# Reshaping a nanobody against a cyclin-dependent kinase regulatory subunit

The target is a eukaryotic cyclin-dependent kinase regulatory subunit, a small partner of the kinases that drive the cell cycle.

Target sequence: MSHKQIYYSDKYDDKEFEYRHVMLPKDIAKLVPKTHLMSESEWRNLGVQQSQGWVHYMIHEPEPHILLFRRPLPKKPKK

Starting nanobody sequence: EVQLVESGGGLVQAGGSLRLSCVASGIISGNRMMAWYRQPPGNERDWVATILGGYLNYADSVKGRFTVSRDNAKNTLYLQMNSLEPEDTATYYCWDLIRLIWGQGTLVTVSS

Here is the predicted structure of the unmutated complex.
Amino acid sequence: MSHKQIYYSDKYDDKEFEYRHVMLPKDIAKLVPKTHLMSESEWRNLGVQQSQGWVHYMIHEPEPHILLFRRPLPKKPKK
Amino acid sequence: EVQLVESGGGLVQAGGSLRLSCVASGIISGNRMMAWYRQPPGNERDWVATILGGYLNYADSVKGRFTVSRDNAKNTLYLQMNSLEPEDTATYYCWDLIRLIWGQGTLVTVSS
């Protein structure tokens, strides 16, 4: 019996971006395109549920079931 | 600034073992995704292994012989290499898959 649950990692940030990765079950992972980075609608159609602004920014070809996301951090307000 | 420094490479006889280390400044703690790659002489870099929290995955060519582990207190990623073969000869790199940065590499030479 396989689990159909998508795994969402903790977030990590640097000065400009926060990052996370999402692991898909094998059945869903077969549907991931290998030729282009997914748009928001594409990865939402796979069942990925996360807030707005996340960008699929890199394909890790040896492990296509692992989706790599980043989004910009909010800028600090000027005084 | 993030830095990755590999060490532990050297010359070893076939059938032997080595443990490689990758020390990072503040980026490999917790559930961060890291990988080992290797570049055989005159060839492209090949994926070796990935670690992410409790998830571990290995290239078929190293399964059962290599083990990745992490020591969060020391901010260090390890690659334990057993039953080494001449085909394992390469420069080994750790790779931060989130920030897309490499270390400088450590050379492993396996003699027959």
């Amino acid at each position: 019996m396989s689990h159909k649950q998508i795994y969402y990692s903790d977030k990590y940030d640097d000065k400009e971006f926060e990052y996370r990765h999402v692991m898909l079950p094998k059945d869903i992972a077969k549907l991931v395109p290998k030729t282009h980075l997914m748009s928001e609608s594409e990865w939402r159609n796979l069942g990925v549920q996360q807030s707005q602004g996340w960008v699929h920014y890199m394909i890790h070809e040896p492990e296509p079931h692992i989706l790599l996301f980043r989004r910009p951090l909010p800028k600090k307000p000027k005084k | 600034e993030v830095q990755l420094v590999e060490s532990g490479g050297g010359l070893v006889q076939a059938g032997g073992s080595l443990r490689l280390s990758c020390v990072a400044s503040g980026i490999i703690s917790g559930n961060r995704m890291m990988a080992w790659y290797r570049q055989p002489p005159g060839n492209e870099r090949d994926w070796v292994a990935t670690i992410l929290g409790g998830y571990l995955n290995y290239a078929d060519s190293v399964k059962g012989r290599f083990t990745v582990s992490r020591d969060n207190a020391k901010n260090t990623l390890y690659l334990q290499m057993n039953s080494l073969e001449p085909e394992d000869t390469a420069t080994y790199y750790c790779w931060d898959l989130i920030r897309l940065i490499w270390g400088q590499g450590t050379l492993v030479t396996v003699s027959s």

The site spans strands and loops of the target. The strands contribute Tyr12, Asp13, Asp14, Tyr19, His21, Met23, Ile66 and Leu68, while the loops contribute Tyr57, Met58, His60, Pro62, Glu63 and His65. The nanobody meets this surface with its binding loops, CDR1, CDR2 and CDR3, and its framework residue Trp47. Numbering runs sequentially along each chain and follows no antibody scheme.

Each step makes one or two swaps in the current lead, the best design up to that point. All structures and binding changes described here are computational predictions, not experimental observations.

## 1. Tyr55→Arg and Arg99→Lys

Swapping Tyr55→Arg in CDR2 and Arg99→Lys in CDR3 is predicted to impair binding, so the starting design remains the lead. The binder's Tyr55 rests against the target's Met23, Glu63 and Ile66 and hydrogen-bonds to Glu63 and His65, whereas its Arg99 only grazes target Asp13 and Asp14. The variant cannot be placed reliably, but the well-connected tyrosine seems the more costly loss.

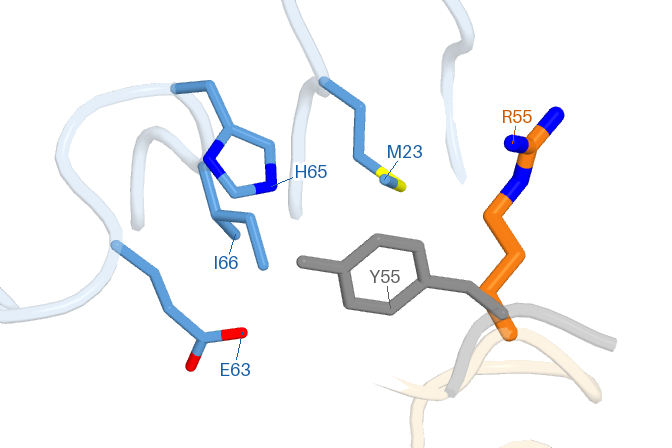
Tyr55→Arg beside target Met23, Glu63, His65 and Ile66, with the old side chain gray, the new one orange and target residues blue. Here and below, any dashes link polar atoms that lie close in one sampled model; some don't hold up in repeat predictions, and the text doesn't count them.

## 2. Leu52→Val and Asn57→His

The CDR2 swaps Leu52→Val and Asn57→His leave predicted binding about the same and are not kept. Valine touches the target's His21 as leucine does, and histidine preserves asparagine's hydrogen bond to target Glu63. Elsewhere, some packing is gained while the binder's Tyr55 loses its bond to target His65. Each replacement appears able to do its predecessor's job.

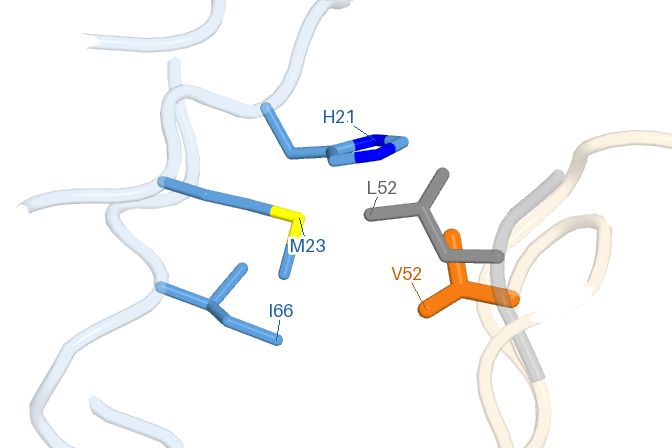
Leu52→Val with target His21, Met23 and Ile66.

## 3. Leu97→Thr and Ile98→Leu

In CDR3, Leu97→Thr with Ile98→Leu is predicted to make little difference, and the lead stays. Threonine keeps the backbone hydrogen bond to the target's Tyr57 but gives up packing against His60. The new leucine reaches target Tyr12 and His21 in addition to Tyr19, so gains and losses may cancel.

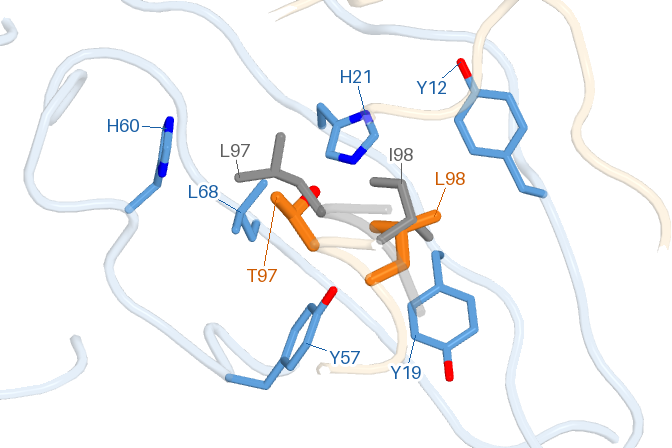
Leu97→Thr and Ile98→Leu among target Tyr12, Tyr19, His21, Tyr57, His60 and Leu68.

## 4. Tyr55→Arg and Arg99→Met

Pairing Tyr55→Arg with Arg99→Met is predicted to impair binding, and both are dropped. No dependable bound structure emerges. The outcome is similar whether binder position 99 stays charged or turns nonpolar, which casts suspicion on the shared swap: flexible arginine may be a poor substitute for a flat ring against the target's Met23 and Ile66.

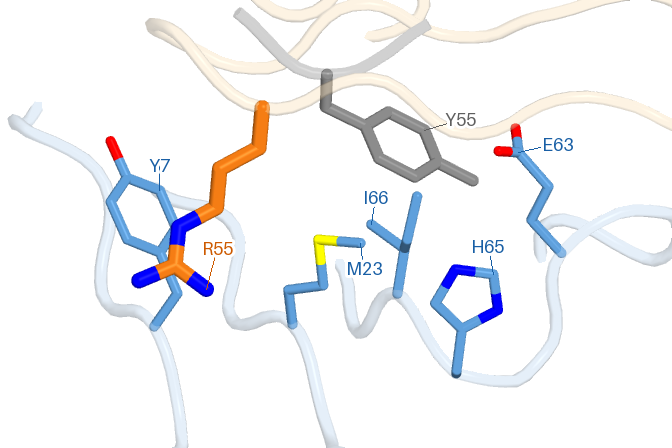
Tyr55→Arg with target Tyr7, Met23, Glu63, His65 and Ile66.

## 5. Leu97→Phe

The single CDR3 swap Leu97→Phe is predicted to improve binding, and this design becomes the current lead. Phenylalanine retains the backbone bond to the target's Tyr57 and the contact with His60, then extends to Met58 and Leu68. Its broader ring probably covers this largely nonpolar patch more fully. The gain comes even though the binder's Ile98 loses a backbone bond to target Tyr57 and its Leu100 parts from target Met58.

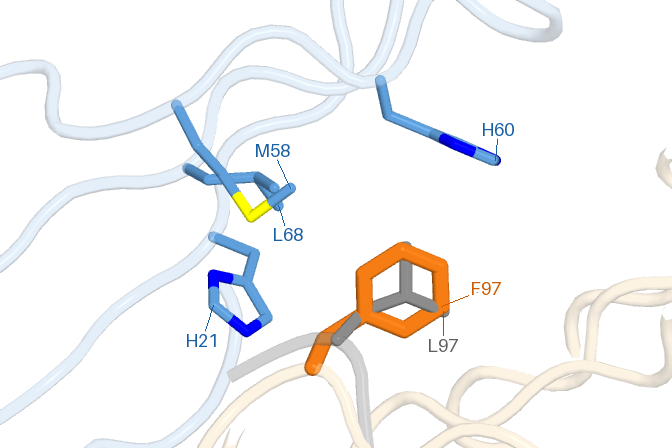
Leu97→Phe beside target His21, Met58, His60 and Leu68.

## 6. Thr50→Lys and Phe97→Trp

Combining Thr50→Lys in CDR2 with Phe97→Trp is predicted to impair binding severely, so the lead is unchanged. The binder's Thr50 hydrogen-bonds to target Glu63, and its Phe97 lies against target Met58, His60 and Leu68. Both replacements are larger and might crowd the interface, but with the variant's placement uncertain, neither can be singled out.

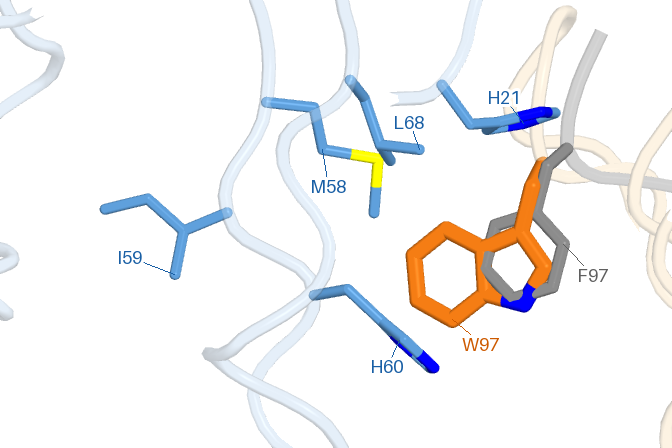
Phe97→Trp with target His21, Met58, Ile59, His60 and Leu68.

## 7. Tyr55→Ser

On its own, Tyr55→Ser is predicted to impair binding and is discarded. The model gives no trustworthy arrangement for this complex. Serine has a hydroxyl, but probably lacks the reach for tyrosine's bonds to the target's Glu63 and His65, and it has no ring to cover Met23 and Ile66.

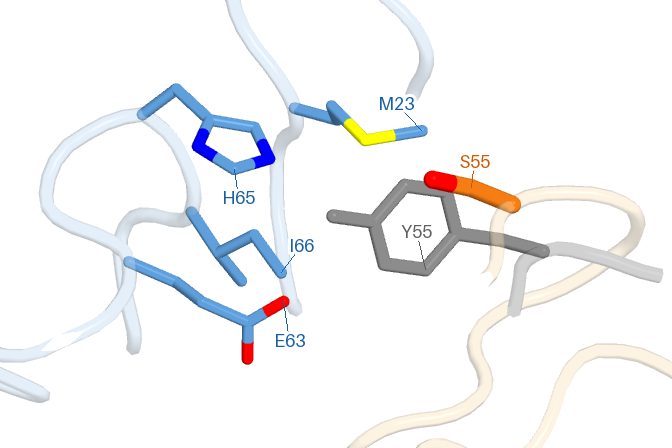
Tyr55→Ser beside target Met23, Glu63, His65 and Ile66.

## 8. Asn31→Trp and Asn57→Tyr

Together, Asn31→Trp in CDR1 and Asn57→Tyr in CDR2 are predicted to impair binding, and neither is kept. Binder position 31 loses its backbone bond to target Tyr12, and tryptophan finds no lasting partner. The new tyrosine trades asparagine's bond to target Glu63 for packing against Met23 and Ile66. The nanobody also shifts, with its Met33 leaving target His21, His60 and Ile66, perhaps to accommodate the added bulk.

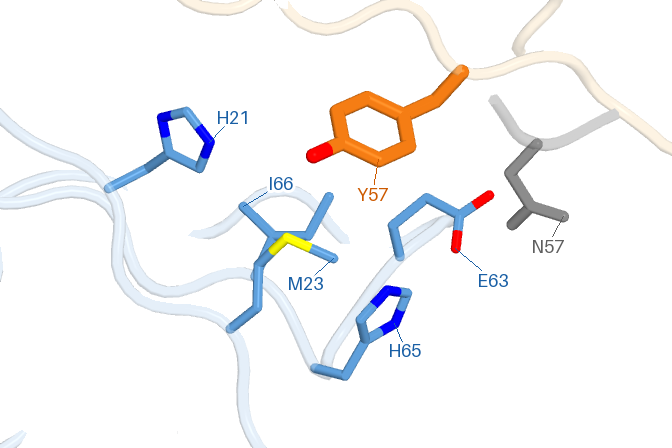
Asn57→Tyr with target His21, Met23, Glu63, His65 and Ile66.

## 9. Arg32→Ile and Phe97→His

Arg32→Ile in CDR1, made alongside Phe97→His, is predicted to impair binding, so the lead holds. Isoleucine touches the target's Tyr12 as arginine does. Histidine keeps the links to target Tyr57 and His60 but loses Met58 and Leu68. A smaller, more polar ring plausibly suits that patch less well, although the other swap may contribute.

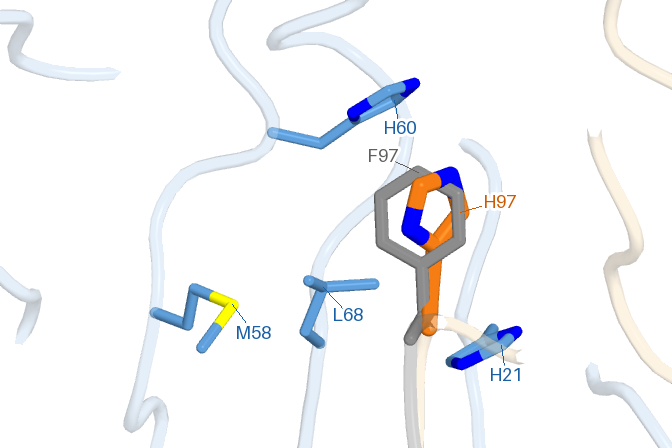
Phe97→His beside target His21, Met58, His60 and Leu68.

## 10. Thr50→Leu and Asn57→Lys

The CDR2 pair Thr50→Leu and Asn57→Lys is predicted to impair binding greatly and is set aside. Both original residues hydrogen-bond to the target's Glu63, while the variant's contacts cannot be established. Lysine might seem a natural partner for glutamate, yet adding the opposite charge does not make up for replacing these short polar side chains.

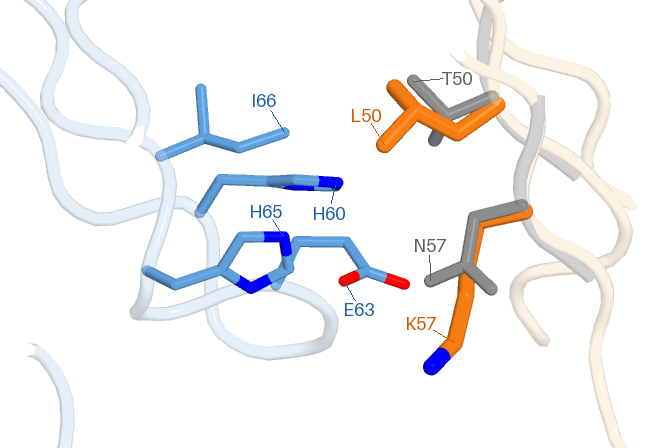
Thr50→Leu and Asn57→Lys with target His60, Glu63, His65 and Ile66.

## 11. Thr50→Ile

Thr50→Ile alone is predicted to impair binding sharply, and threonine stays. Isoleucine branches like threonine but carries an ethyl group in place of the hydroxyl that can bond to target Glu63. No reliable complex results. This isolates binder position 50 as sensitive, probably because it needs the hydroxyl, the small size or both.

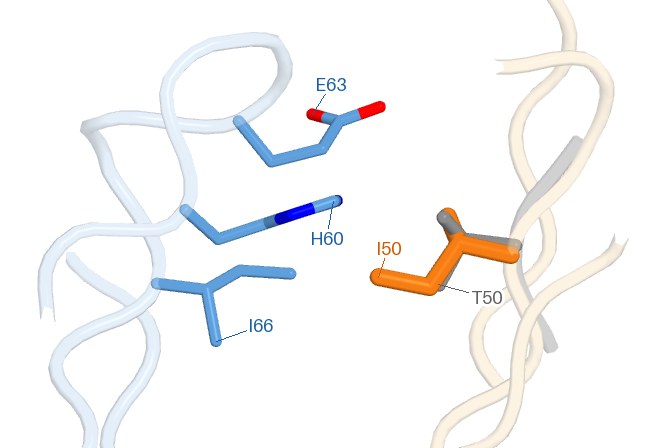
Thr50→Ile beside target His60, Glu63 and Ile66.

## 12. Met33→Thr and Asn57→Lys

Making Met33→Thr in CDR1 with Asn57→Lys is predicted to impair binding severely, and both are rejected. In the current lead, Met33 nestles among the target's His21, His60, Ile66 and Leu68. Threonine may be too short to fill that space, and lysine may disturb the bond to target Glu63. The variant's structure is too uncertain to test either idea.

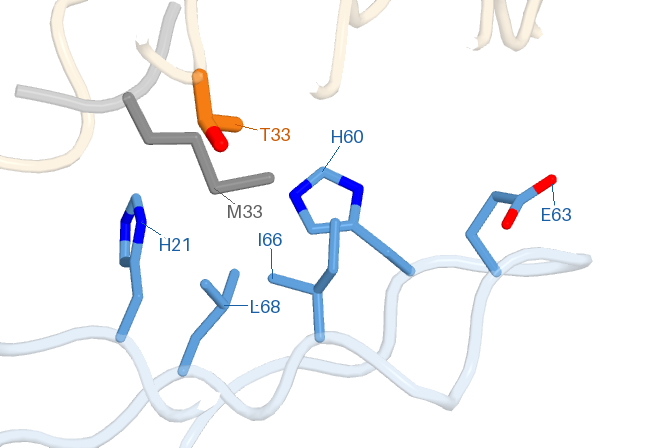
Met33→Thr among target His21, His60, Glu63, Ile66 and Leu68.

## 13. Met33→Phe and Tyr55→Asn

The swaps Met33→Phe and Tyr55→Asn are predicted to impair binding, leaving the lead as it is. Phenylalanine touches the target's Tyr12 and His21 but forfeits His60, Ile66 and Leu68. Asparagine bonds to target His21 and keeps none of tyrosine's partners. The new contacts apparently do not repay those surrendered.

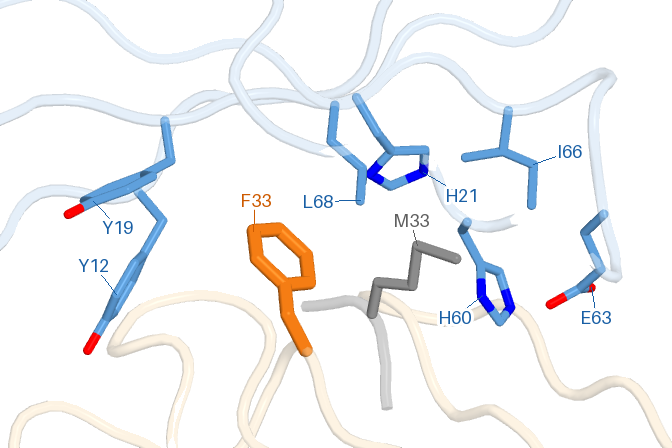
Met33→Phe with target Tyr12, Tyr19, His21, His60, Glu63, Ile66 and Leu68.

## 14. Leu52→Ile and Ile98→Val

Leu52→Ile in CDR2 and Ile98→Val in CDR3 are together predicted to improve binding, and both join Phe97 in the current lead. Binder position 52, which touches target Met23 in the preceding lead, now meets His21 and Ile66. Valine keeps the contact with target Tyr19 and adds Tyr12. Reshaping these nonpolar side chains may refine their fit to the strands, though their separate contributions are unknown.

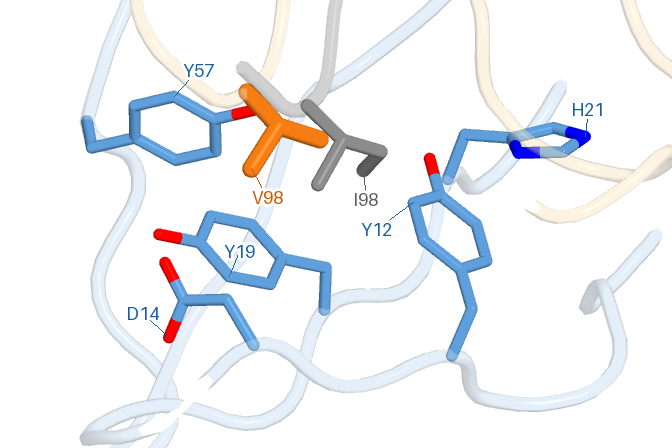
Ile98→Val among target Tyr12, Asp14, Tyr19, His21 and Tyr57.

## 15. Tyr55→Asn and Leu100→Tyr

Coupling Tyr55→Asn with the CDR3 swap Leu100→Tyr is predicted to impair binding greatly, so neither goes forward. The pair removes the ring over the target's Met23 and Ile66 and enlarges a side chain lying against target Tyr57 and Met58. Either could hurt, and the model offers no credible placement to distinguish them.

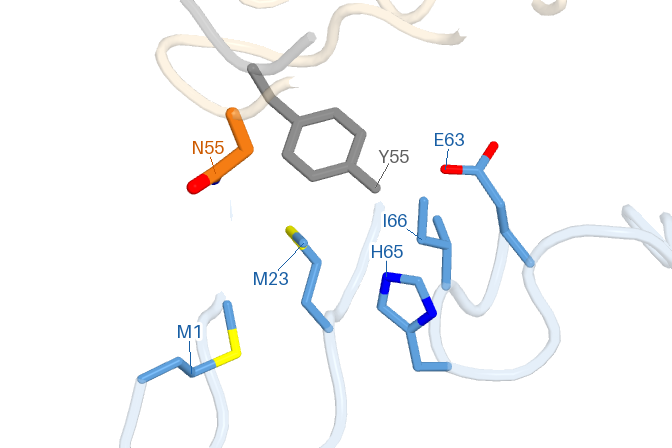
Tyr55→Asn with target Met1, Met23, Glu63, His65 and Ile66.

## 16. Tyr55→Leu

The lone swap Tyr55→Leu is predicted to impair binding and is not adopted. Leucine still touches the target's Met23 but loses Ile66 and the hydrogen bonds to Glu63 and His65. Read alongside the serine result, this suggests that the position needs tyrosine's ring and hydroxyl together.

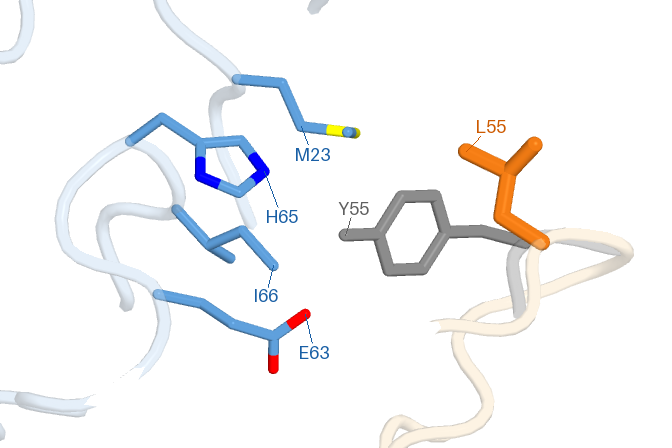
Tyr55→Leu beside target Met23, Glu63, His65 and Ile66.

## 17. Asn31→Leu and Arg32→Glu

In CDR1, Asn31→Leu with Arg32→Glu is predicted to improve binding greatly, and both enter the lead. Binder position 31 remains marginal, while glutamate settles against target Tyr12, which arginine only brushes in the preceding lead. The binder's Ser29 gains hydrogen bonds to target Asp14 and the backbone of Asp13, although its Met33 loses target His60 and Ile66.

The benefit may be indirect, arising from how the loop sits. Simple charge pairing does not explain it, since this stretch of the target is itself acidic, and neither swap can be credited alone.

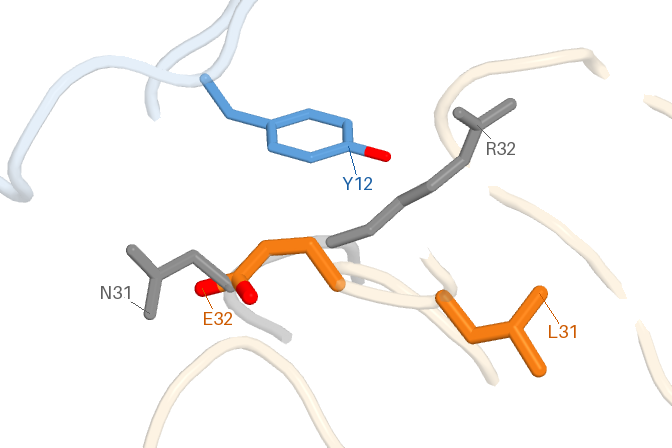
Asn31→Leu and Arg32→Glu near target Tyr12, with the old binder laid onto the new pose.

## The resulting design

The best design overall carries Asn31→Leu, Arg32→Glu, Leu52→Ile, Leu97→Phe and Ile98→Val. It is predicted to bind far better than the starting nanobody, and its interface is modelled with confidence.

Final sequence: EVQLVESGGGLVQAGGSLRLSCVASGIISGLEMMAWYRQPPGNERDWVATIIGGYLNYADSVKGRFTVSRDNAKNTLYLQMNSLEPEDTATYYCWDFVRLIWGQGTLVTVSS

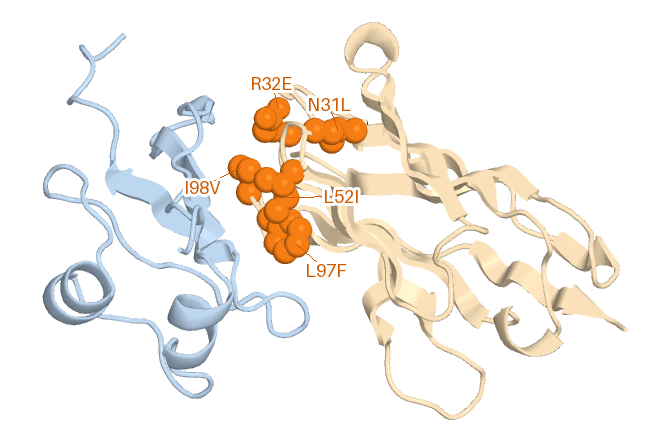
The whole final complex, with the target pale blue, the binder pale orange and side chains that differ from the start as orange spheres.

## What this target wants from a binder

Around the target's Glu63, the predictions favor well-placed, uncharged hydrogen-bond partners: the binder's Thr50, Tyr55 and Asn57, with histidine apparently tolerated at 57. They also favor phenylalanine at binder position 97, covering target Met58, His60 and Leu68. Along the strands, they prefer the branched nonpolar pair Ile52 and Val98 in the binder, with its Met33 retained.

Near target Tyr12 and Asp14, the favored binder combination is Leu31 with Glu32. In the final model, the binder's Ser29 hydrogen-bonds to both of those target residues, and its Arg99 forms a salt bridge with target Asp14.

The predictions argue most clearly against replacing the binder's Tyr55 or enlarging its Thr50. On the weaker evidence of paired swaps, they also discourage lysine or tyrosine at binder position 57, threonine or phenylalanine at 33, and histidine or tryptophan at 97.